# Side-chain recognition at a helical surface of PilT

The site considered here, on the twitching motility protein PilT from a PVC group bacterium, posed a familiar chemical problem. Its helices displayed leucine and alanine alongside polar and charged residues, so a partner had to cover nonpolar surface without stranding groups that would rather face water. The candidate was a helical minibinder of 76 residues.

Target sequence: MTAKRFFDTNVVIYAYDDSEPTKQAVARSLLLNAAATATGVISTQVLGEFFHATVVRRSLLTVANARTALRALSRLHVATIPPSLVERAVDLHERFQLRYWDALIIATAKHEGCDEVLSEDLNHGQNYDGVRVTNPFVIVSDASHTP

Starting binder: DEEEEEDDRRARRLRRLVSEEDERYVERAQRRVEEARRRANTPEGRREYRKARRFLQFVIEFIALFNRLERERRRQ

Folding the sequences together gives this model.
Amino acid sequence: MTAKRFFDTNVVIYAYDDSEPTKQAVARSLLLNAAATATGVISTQVLGEFFHATVVRRSLLTVANARTALRALSRLHVATIPPSLVERAVDLHERFQLRYWDALIIATAKHEGCDEVLSEDLNHGQNYDGVRVTNPFVIVSDASHTP
Amino acid sequence: DEEEEEDDRRARRLRRLVSEEDERYVERAQRRVEEARRRANTPEGRREYRKARRFLQFVIEFIALFNRLERERRRQ
Repeated sequence: MTAKRFFDTNVVIYAYDDSEPTKQAVARSLLLNAAATATGVISTQVLGEFFHATVVRRSLLTVANARTALRALSRLHVATIPPSLVERAVDLHERFQLRYWDALIIATAKHEGCDEVLSEDLNHGQNYDGVRVTNPFVIVSDASHTP
Repeated sequence: DEEEEEDDRRARRLRRLVSEEDERYVERAQRRVEEARRRANTPEGRREYRKARRFLQFVIEFIALFNRLERERRRQ
């Protein structure tokens, strides 16, 4: 009944990236659906990376608008990250050769009972220890590719 | 013009669904929309105004969906 989807930071950033209007529309639709169905999960890692990327690195948002966005995002289920989750991330980093921060995304999603991580940066269709990665922006592109 | 007026009415209706807790953060976004409206005298200024308005609308809609869910849960 409550299939949960974890939102990696890059998907959340697209919701606020006016330079990518097609990806922005997709990301906003996914977030609104997650809100409507109470199925969206993020973590304190995602919130922190979101602020840094949108305000510090890319100047997509003012601090004031970023505070507003963070408040809204905090209405999703927000996982905190205890030391045991860091250890699971280290295990995934070793087993799957993921970058540590990506491994922490997967470990957190698994810990929170998510079947799926939405991400552009992780390998679409991969399964990492029972967590499937979906790139929501590649589905239209896949329709045009015949392997 | 008619589309803008419809958007404004929709935003006002949706804003009524925002809790008192969230009003401070929504006010920050609203002030940025008002600032952008004052500068909407050029094509660039109008584009910035539309972006600010769409940001506000998205955030309000997002929060309102959670507030609707909370009301439905309390009835059960």

All structures and binding effects below were computed, and however reasonable they seem, none was measured. Each variant was compared with the parent sequence, the best design at that point, and its mutations were discarded unless stated otherwise. Mutations always refer to the binder.

1. The first variant was A29F+F55L+F58Y+L65V. Ala29 had grazed the target's Asn65 and Thr68, while Phe55 lay against target Tyr16, Leu61, Asn65 and Thr68. Phe58 met target Ala15, Tyr16, Arg28, Leu31 and Leu32, and Leu65 covered target Leu32, Ala35 and Ala36. Computed binding went down sharply. No reliable complex emerged, so the damage could not be assigned to any one mutation.

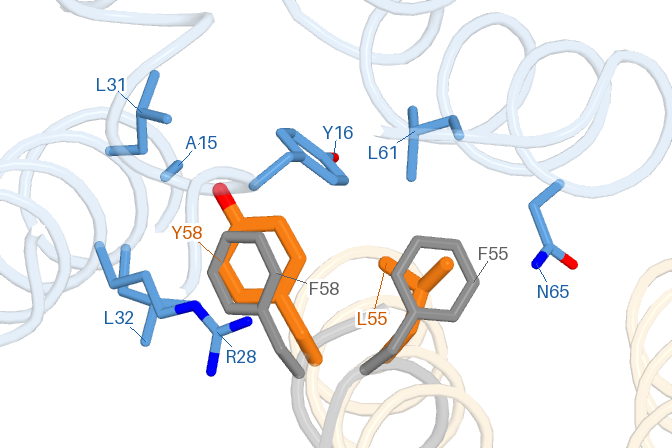
F58Y and F55L near target Tyr16, Leu31, Leu32 and Leu61, with old side chains in gray, new ones in orange and target residues in blue. Throughout, dashed lines are the polar contacts of just the one model drawn; a bond that most other predictions lack is treated as absent in the text.

2. In D8N+R32Q+F66L+N67Q, Asp8 had made no lasting contact and Arg32 had rested on the target's Thr62. Phe66 had covered target Ala35, Arg75 and Leu76, and Asn67 had hydrogen-bonded to that arginine. The result was a predicted loss. Leu66 kept the ring's partners and Gln32 hydrogen-bonded to target Asn65, but Gln67 merely leaned on Arg75, and the binder's Tyr25 lost a backbone hydrogen bond with target Thr68. The missing bonds may have contributed.

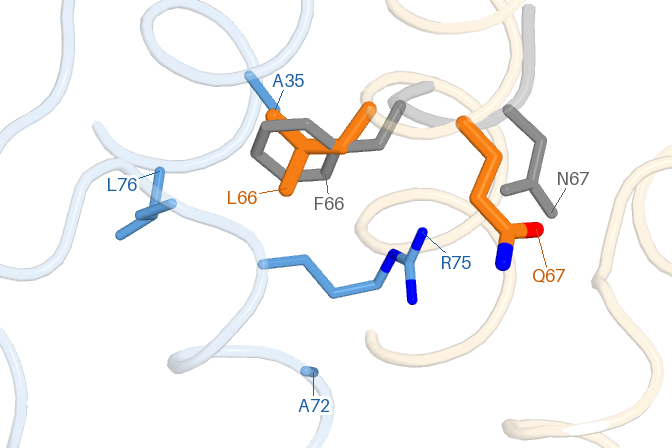
F66L and N67Q beside target Ala35, Arg75 and Leu76.

3. D1N neutralized the side chain of the binder's first residue, which had no regular partner on the target. Computed binding stayed about level. The asparagine found no partner either.

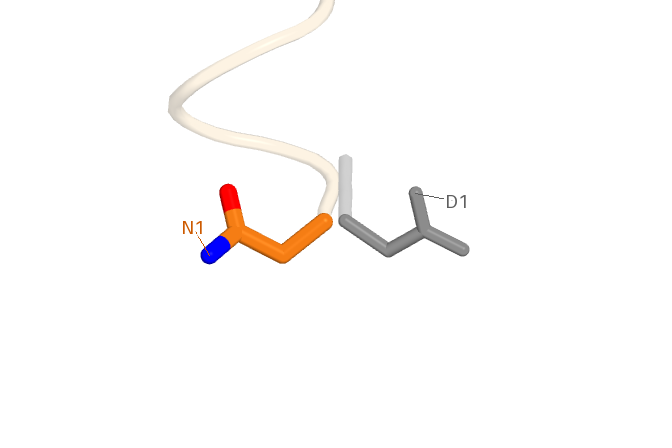
D1N, with no target residue near enough to be drawn.

4. Next came R28A+R32W+F58Q+F62H. The binder's Arg28 and Arg32 had touched target Ala64 and Thr62, respectively. Phe58 had sat beside target Tyr16, Leu31 and Leu32, and Phe62 had spanned target Leu31, Leu32, Ala35, Ala72 and Leu76. This combination was expected to hurt badly. Trp32 reached target Asn65, but Gln58 no longer engaged the leucines and His62 only brushed them. Putting polar groups against this oily patch probably cost water contacts and gave little in return.

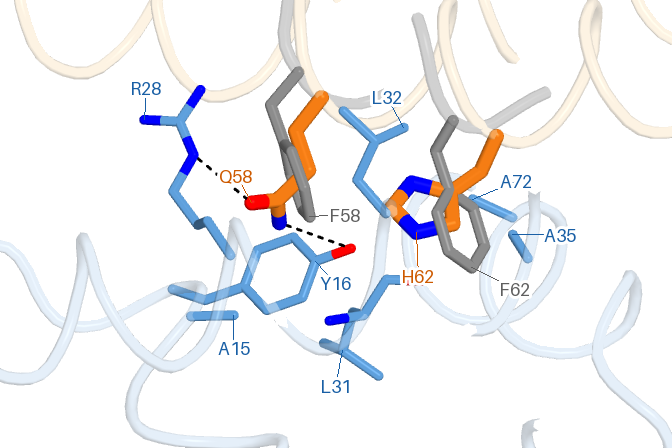
F58Q and F62H near target Tyr16, Leu31, Leu32 and Ala35.

5. Y25I+F62M+I63M+L69A altered Tyr25, which had lain along the target's Arg67, Thr68 and Arg71, and Phe62, on the leucine patch. It also replaced Ile63, against target Ala72, and Leu69, against target Ala36 and Ala38. Computed binding went up, and this variant became the parent sequence. Ile25 retained Thr68 and Arg71, Met62 held only Leu32, Met63 stayed on Ala72, and the new Ala69 hardly reached the target. The binder's Arg32 exchanged its Thr62 contact for a hydrogen bond to target Asn65. Smaller or more flexible side chains may have let the helices settle better, although no mutation was tested separately.

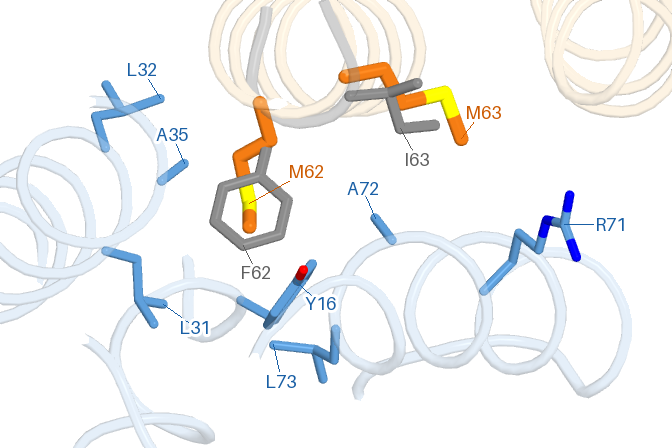
F62M and I63M near target Leu31, Leu32, Ala35 and Ala72.

6. F58S acted alone on the ring that sat among the target's Ala15, Tyr16, Arg28, Leu31 and Leu32. The predicted loss was large, and the binder could no longer be placed with confidence. Serine is small and polar, and presumably could neither fill the space nor shield its nonpolar walls. This isolated mutation marked Phe58 as an anchor.

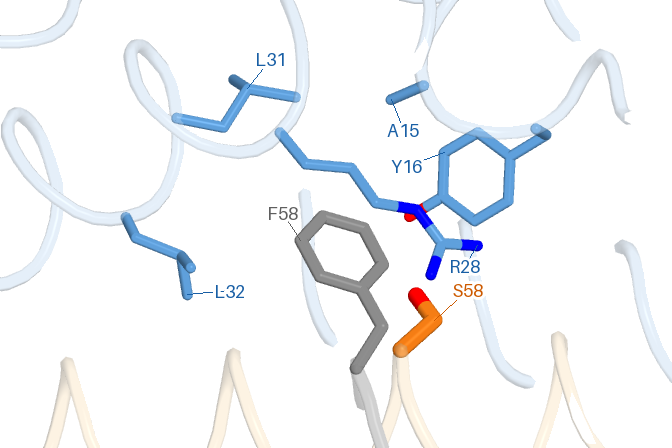
F58S near target Ala15, Tyr16, Arg28, Leu31 and Leu32, with the variant laid onto the parent's pose.

7. F66L, now by itself, replaced the ring resting on target Ala35, Arg75 and Leu76. Computed binding was essentially unchanged. Leucine reached the same residues, suggesting that this position did not require aromaticity. The binder's Glu21 lost its salt bridge to target Arg71, and Asn67 its hydrogen bond to target Arg75, at no evident cost.

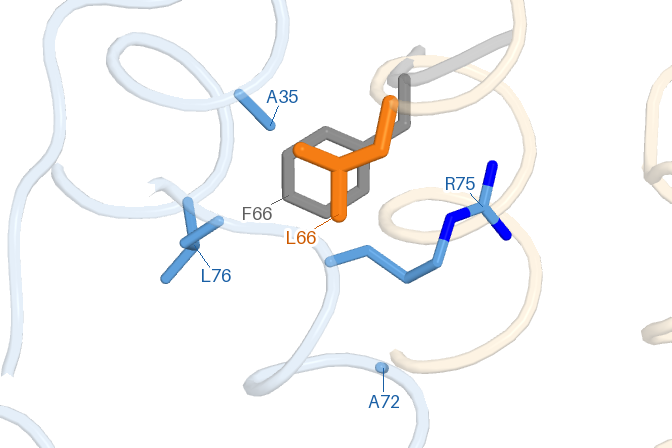
F66L beside target Ala35, Arg75 and Leu76.

8. E21S removed the carboxylate that had paired with the target's Arg71. The prediction showed neither gain nor loss. Ser21 scarcely reached the arginine, so the salt bridge appeared dispensable, as exposed ion pairs often are when water competes for both charges.

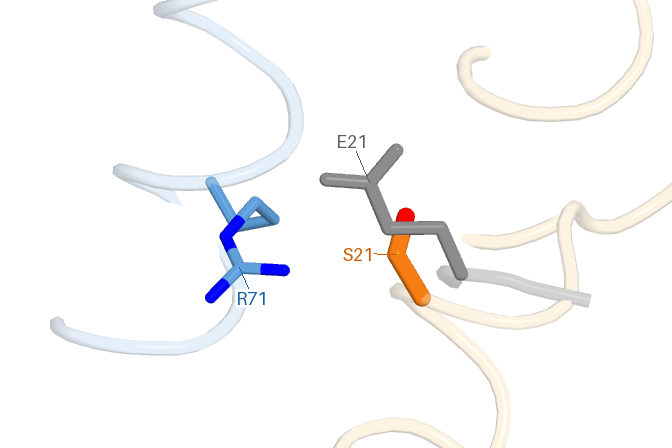
E21S opposite target Arg71.

9. R28A shortened a binder arginine that, in this parent sequence, had no persistent target contact. The mutation was expected to help and was carried forward. Ala28 just grazed target Thr68, and the binder's Met63 gained target Arg75. Meanwhile Glu21 and Asp22 lost salt bridges to target Arg71, and Ile25 left target Thr68. These contacts did not readily explain the gain, though alanine may have favored the binder's helix or relieved repulsion from the target's arginines.

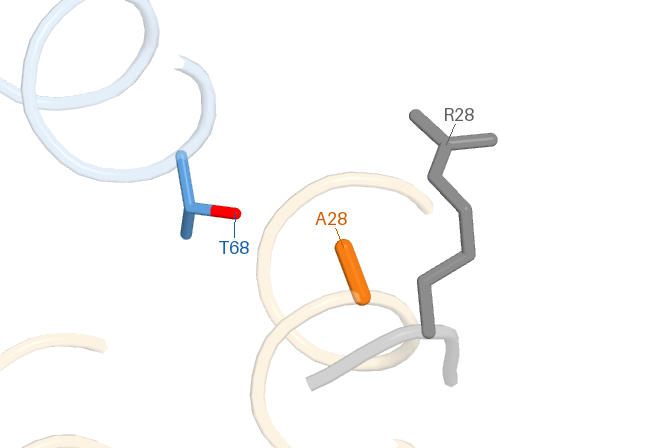
R28A beside target Thr68.

10. In R32L+F55Y+A69F+E70Q, Arg32 had skimmed target Ala64 and Asn65, and Phe55 had nestled against target Tyr16 and Leu61. The binder's Ala69 had met target Ala36, and Glu70 had paired with target Arg75. Computed binding dropped steeply. The binder moved, taking Tyr55 to target Ala35 and Ala36 and Phe69 to target Leu61, while positions 32 and 70 lost touch. Phe58 left target Ala15 and Tyr16. The added bulk may have been incompatible with the original fit.

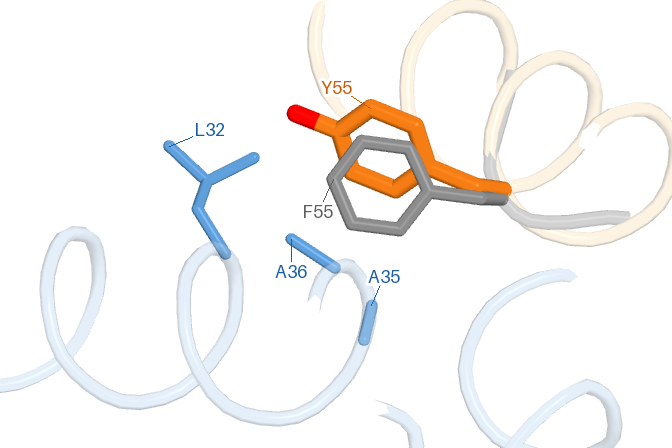
F55Y near target Leu32, Ala35 and Ala36, with the parent laid onto the variant's pose.

11. L65Y+R73V changed the leucine covering target Leu32, Ala35 and Ala36 and the arginine resting on target Ala38. There was no appreciable predicted effect. Tyr65 kept the same partners, whereas Val73 had none. Position 65 apparently had room for a ring, perhaps with its hydroxyl facing water.

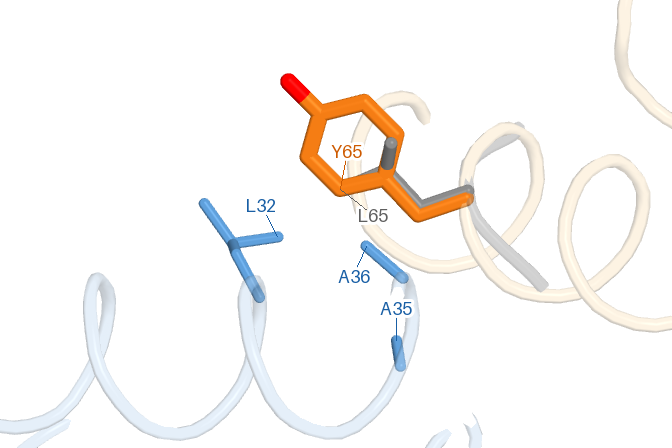
L65Y against target Leu32, Ala35 and Ala36.

12. F58Y+E61M+L65I+R73K combined a hydroxyl on the anchor beside target Tyr16 with changes to Glu61 and Leu65, both touching target Leu32, and Arg73, touching target Ala38. A heavy predicted loss followed, with no dependable binding geometry. F58Y was shared with variant 1, raising the suspicion that its hydroxyl could not be accommodated, but both variants also put a beta-branched residue at position 65, which can weaken a helix.

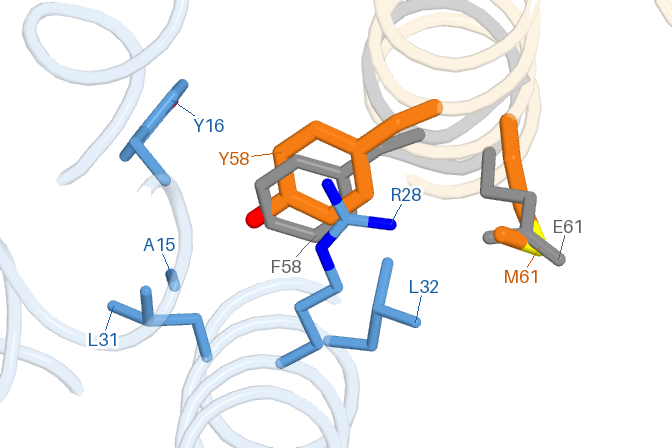
F58Y and E61M near target Tyr16, Arg28, Leu31 and Leu32.

13. Before A28E+R32Q+F66L+A69L, the binder's Ala28 had lightly touched target Thr68, and Arg32 had brushed target Ala64 and Asn65. Phe66 had covered target Ala35, Arg75 and Leu76, and Ala69 had met target Ala36. Together the mutations were expected to hurt severely. Yet Leu66 kept its partners, Leu69 added target Ala38, and Glu28 and Gln32 remained marginal, so the contacts offered no clear explanation. F66L alone had been neutral, which cast suspicion on the others, including the reversals at positions 28 and 69.

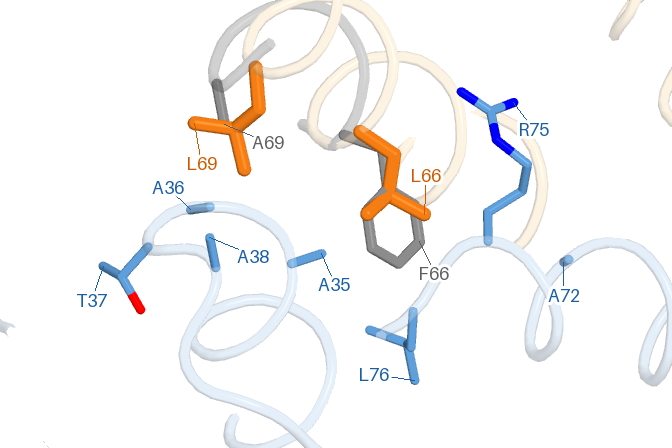
F66L and A69L near target Ala35, Ala36, Ala38 and Arg75.

14. R32E+Q57N reversed the charge of the residue skimming target Ala64 and Asn65 and shortened Gln57, which had no stable target contact. This pair brought a predicted gain and entered the parent sequence. Glu32 lay more firmly against Ala64 and Asn65, and the binder's Val59 gained target Thr68, although Lys51 left target Asp18 and Arg54 lost a backbone hydrogen bond with target Arg28. Asn57 stayed clear of the target. Glu32 was thus the likelier contributor, but it was never isolated.

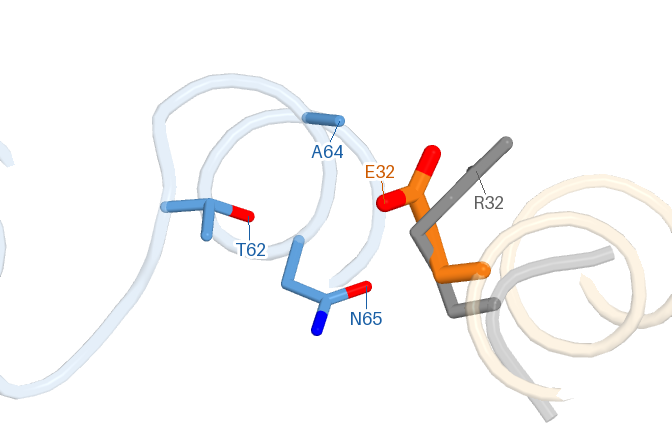
R32E beside target Thr62, Ala64 and Asn65.

15. R54H+F55Y+F58V+F66W replaced Arg54, now paired with target Asp18, along with Phe55 and Phe58, both beside target Tyr16, and Phe66, against target Ala35, Arg75 and Leu76. Computed binding went far down. In a displaced pose, His54 and Tyr55 hydrogen-bonded to Asp18 and Trp66 spread onto target Leu31 and Leu32, but Val58 retained only Tyr16. The new contacts apparently could not make up for a shrunken anchor and altered fit.

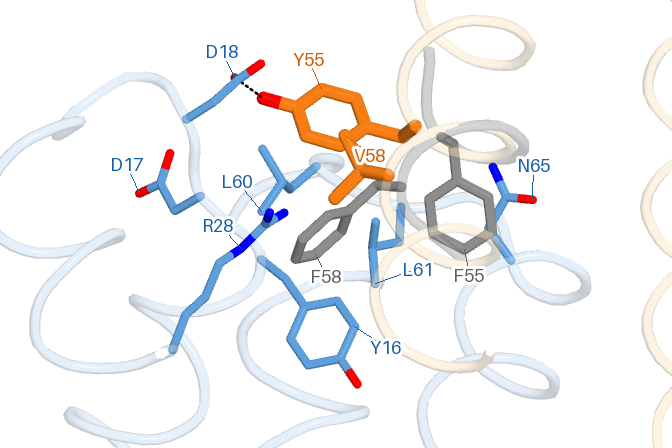
F55Y and F58V near target Tyr16, Asp18, Leu60 and Leu61, with the parent laid onto the variant's pose.

16. F66I put a branched aliphatic side chain where the ring had met target Ala35, Arg75 and Leu76. It was expected neither to help nor to hurt. Ile66 held Ala35 and Arg75 but missed Leu76, with small adjustments elsewhere. As with leucine, moderate nonpolar bulk seemed sufficient.

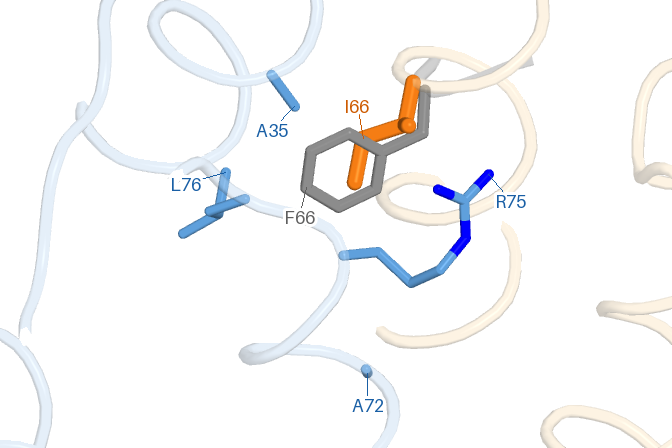
F66I beside target Ala35, Arg75 and Leu76.

17. E61R reversed the charge of a side chain lying against the target's Leu32. Computed binding hardly moved. Arg61 made the same contact, probably because both residues offered methylene groups to the leucine while leaving their charged tips in water.

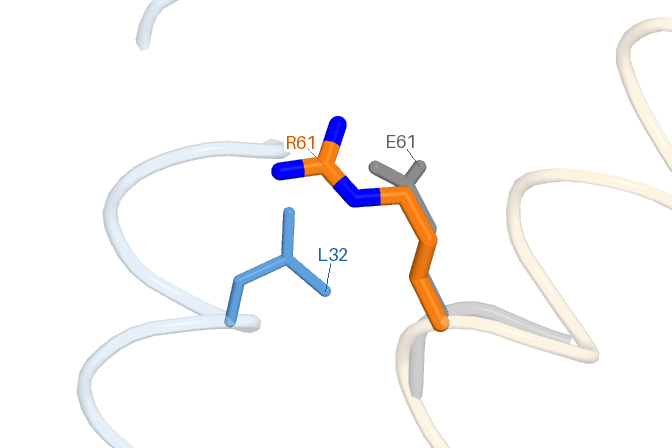
E61R against target Leu32.

18. E32D+F55Y+F58Y+M63Q shortened Glu32, against target Ala64 and Asn65, and added hydroxyls to both rings beside target Tyr16. It also made Met63, against target Ala72 and Arg75, polar. The outcome was a major predicted loss, without a trustworthy pose. Every variant containing F55Y or F58Y had fared poorly, consistent with a penalty for burying hydroxyls, although neither mutation was examined alone.

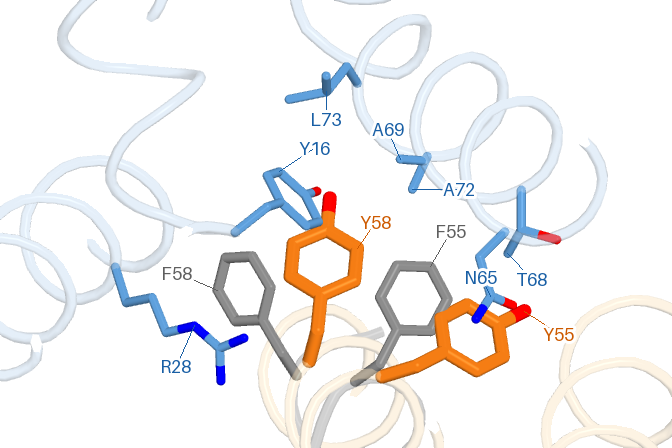
F58Y and F55Y near target Tyr16, Arg28, Asn65 and Thr68, with the variant laid onto the parent's pose.

19. R73M removed the charge from a residue that only grazed the target's Ala38. The predicted binding remained much the same. Met73 was equally peripheral, in keeping with the earlier tolerance of valine there.

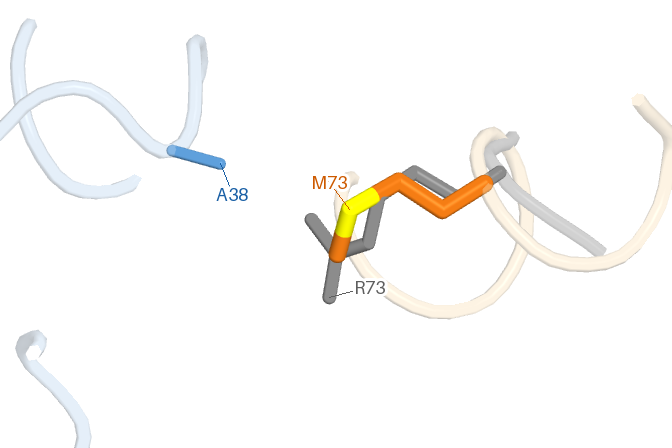
R73M near target Ala38.

The best design was variant 14, which carried Y25I+R28A+R32E+Q57N+F62M+I63M+L69A. Its interface was modelled with confidence, and its computed binding was far better than that of the starting binder.

Final binder: DEEEEEDDRRARRLRRLVSEEDERIVEAAQREVEEARRRANTPEGRREYRKARRFLNFVIEMMALFNRAERERRRQ

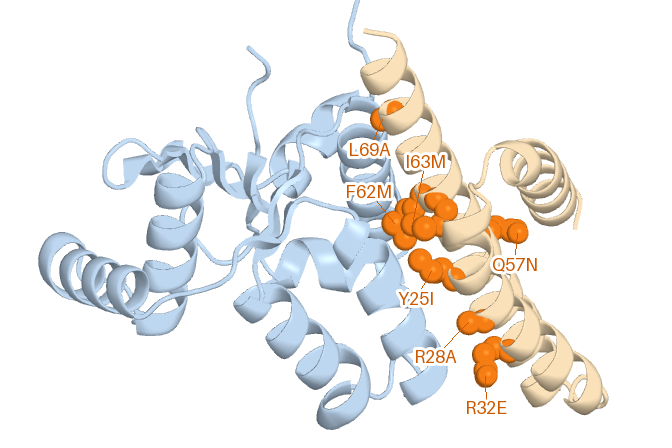
The final complex, with the target in pale blue, the binder in pale orange and side chains that differ from the start as orange spheres.

The predictions favored a largely nonpolar face on the binder's third helix. Its clearest requirement was Phe58, set among target Ala15, Tyr16, Arg28, Leu31 and Leu32. Phe55, against target Tyr16, Leu61, Asn65, Thr68 and Ala69, was also best retained, though that evidence came only from combined mutations. Met62 and Met63 supplied flexible nonpolar cover for target Leu32, Ala72 and Arg75. Position 65 accepted leucine or tyrosine, and position 66 phenylalanine, leucine or isoleucine.

Around this core, the predictions favored alanine at binder position 28 and, as parts of combinations, Ile25, Glu32 and Ala69. The binder's Asp22 and Glu70 paired with target Arg75, and Arg54 with target Asp18, but these bridges were not tested singly. Charge mattered little at binder positions 21, 61 and 73. The changes to avoid were smaller or more polar residues at 58 and, less certainly, tyrosine at 55, histidine at 62 and added bulk at 69.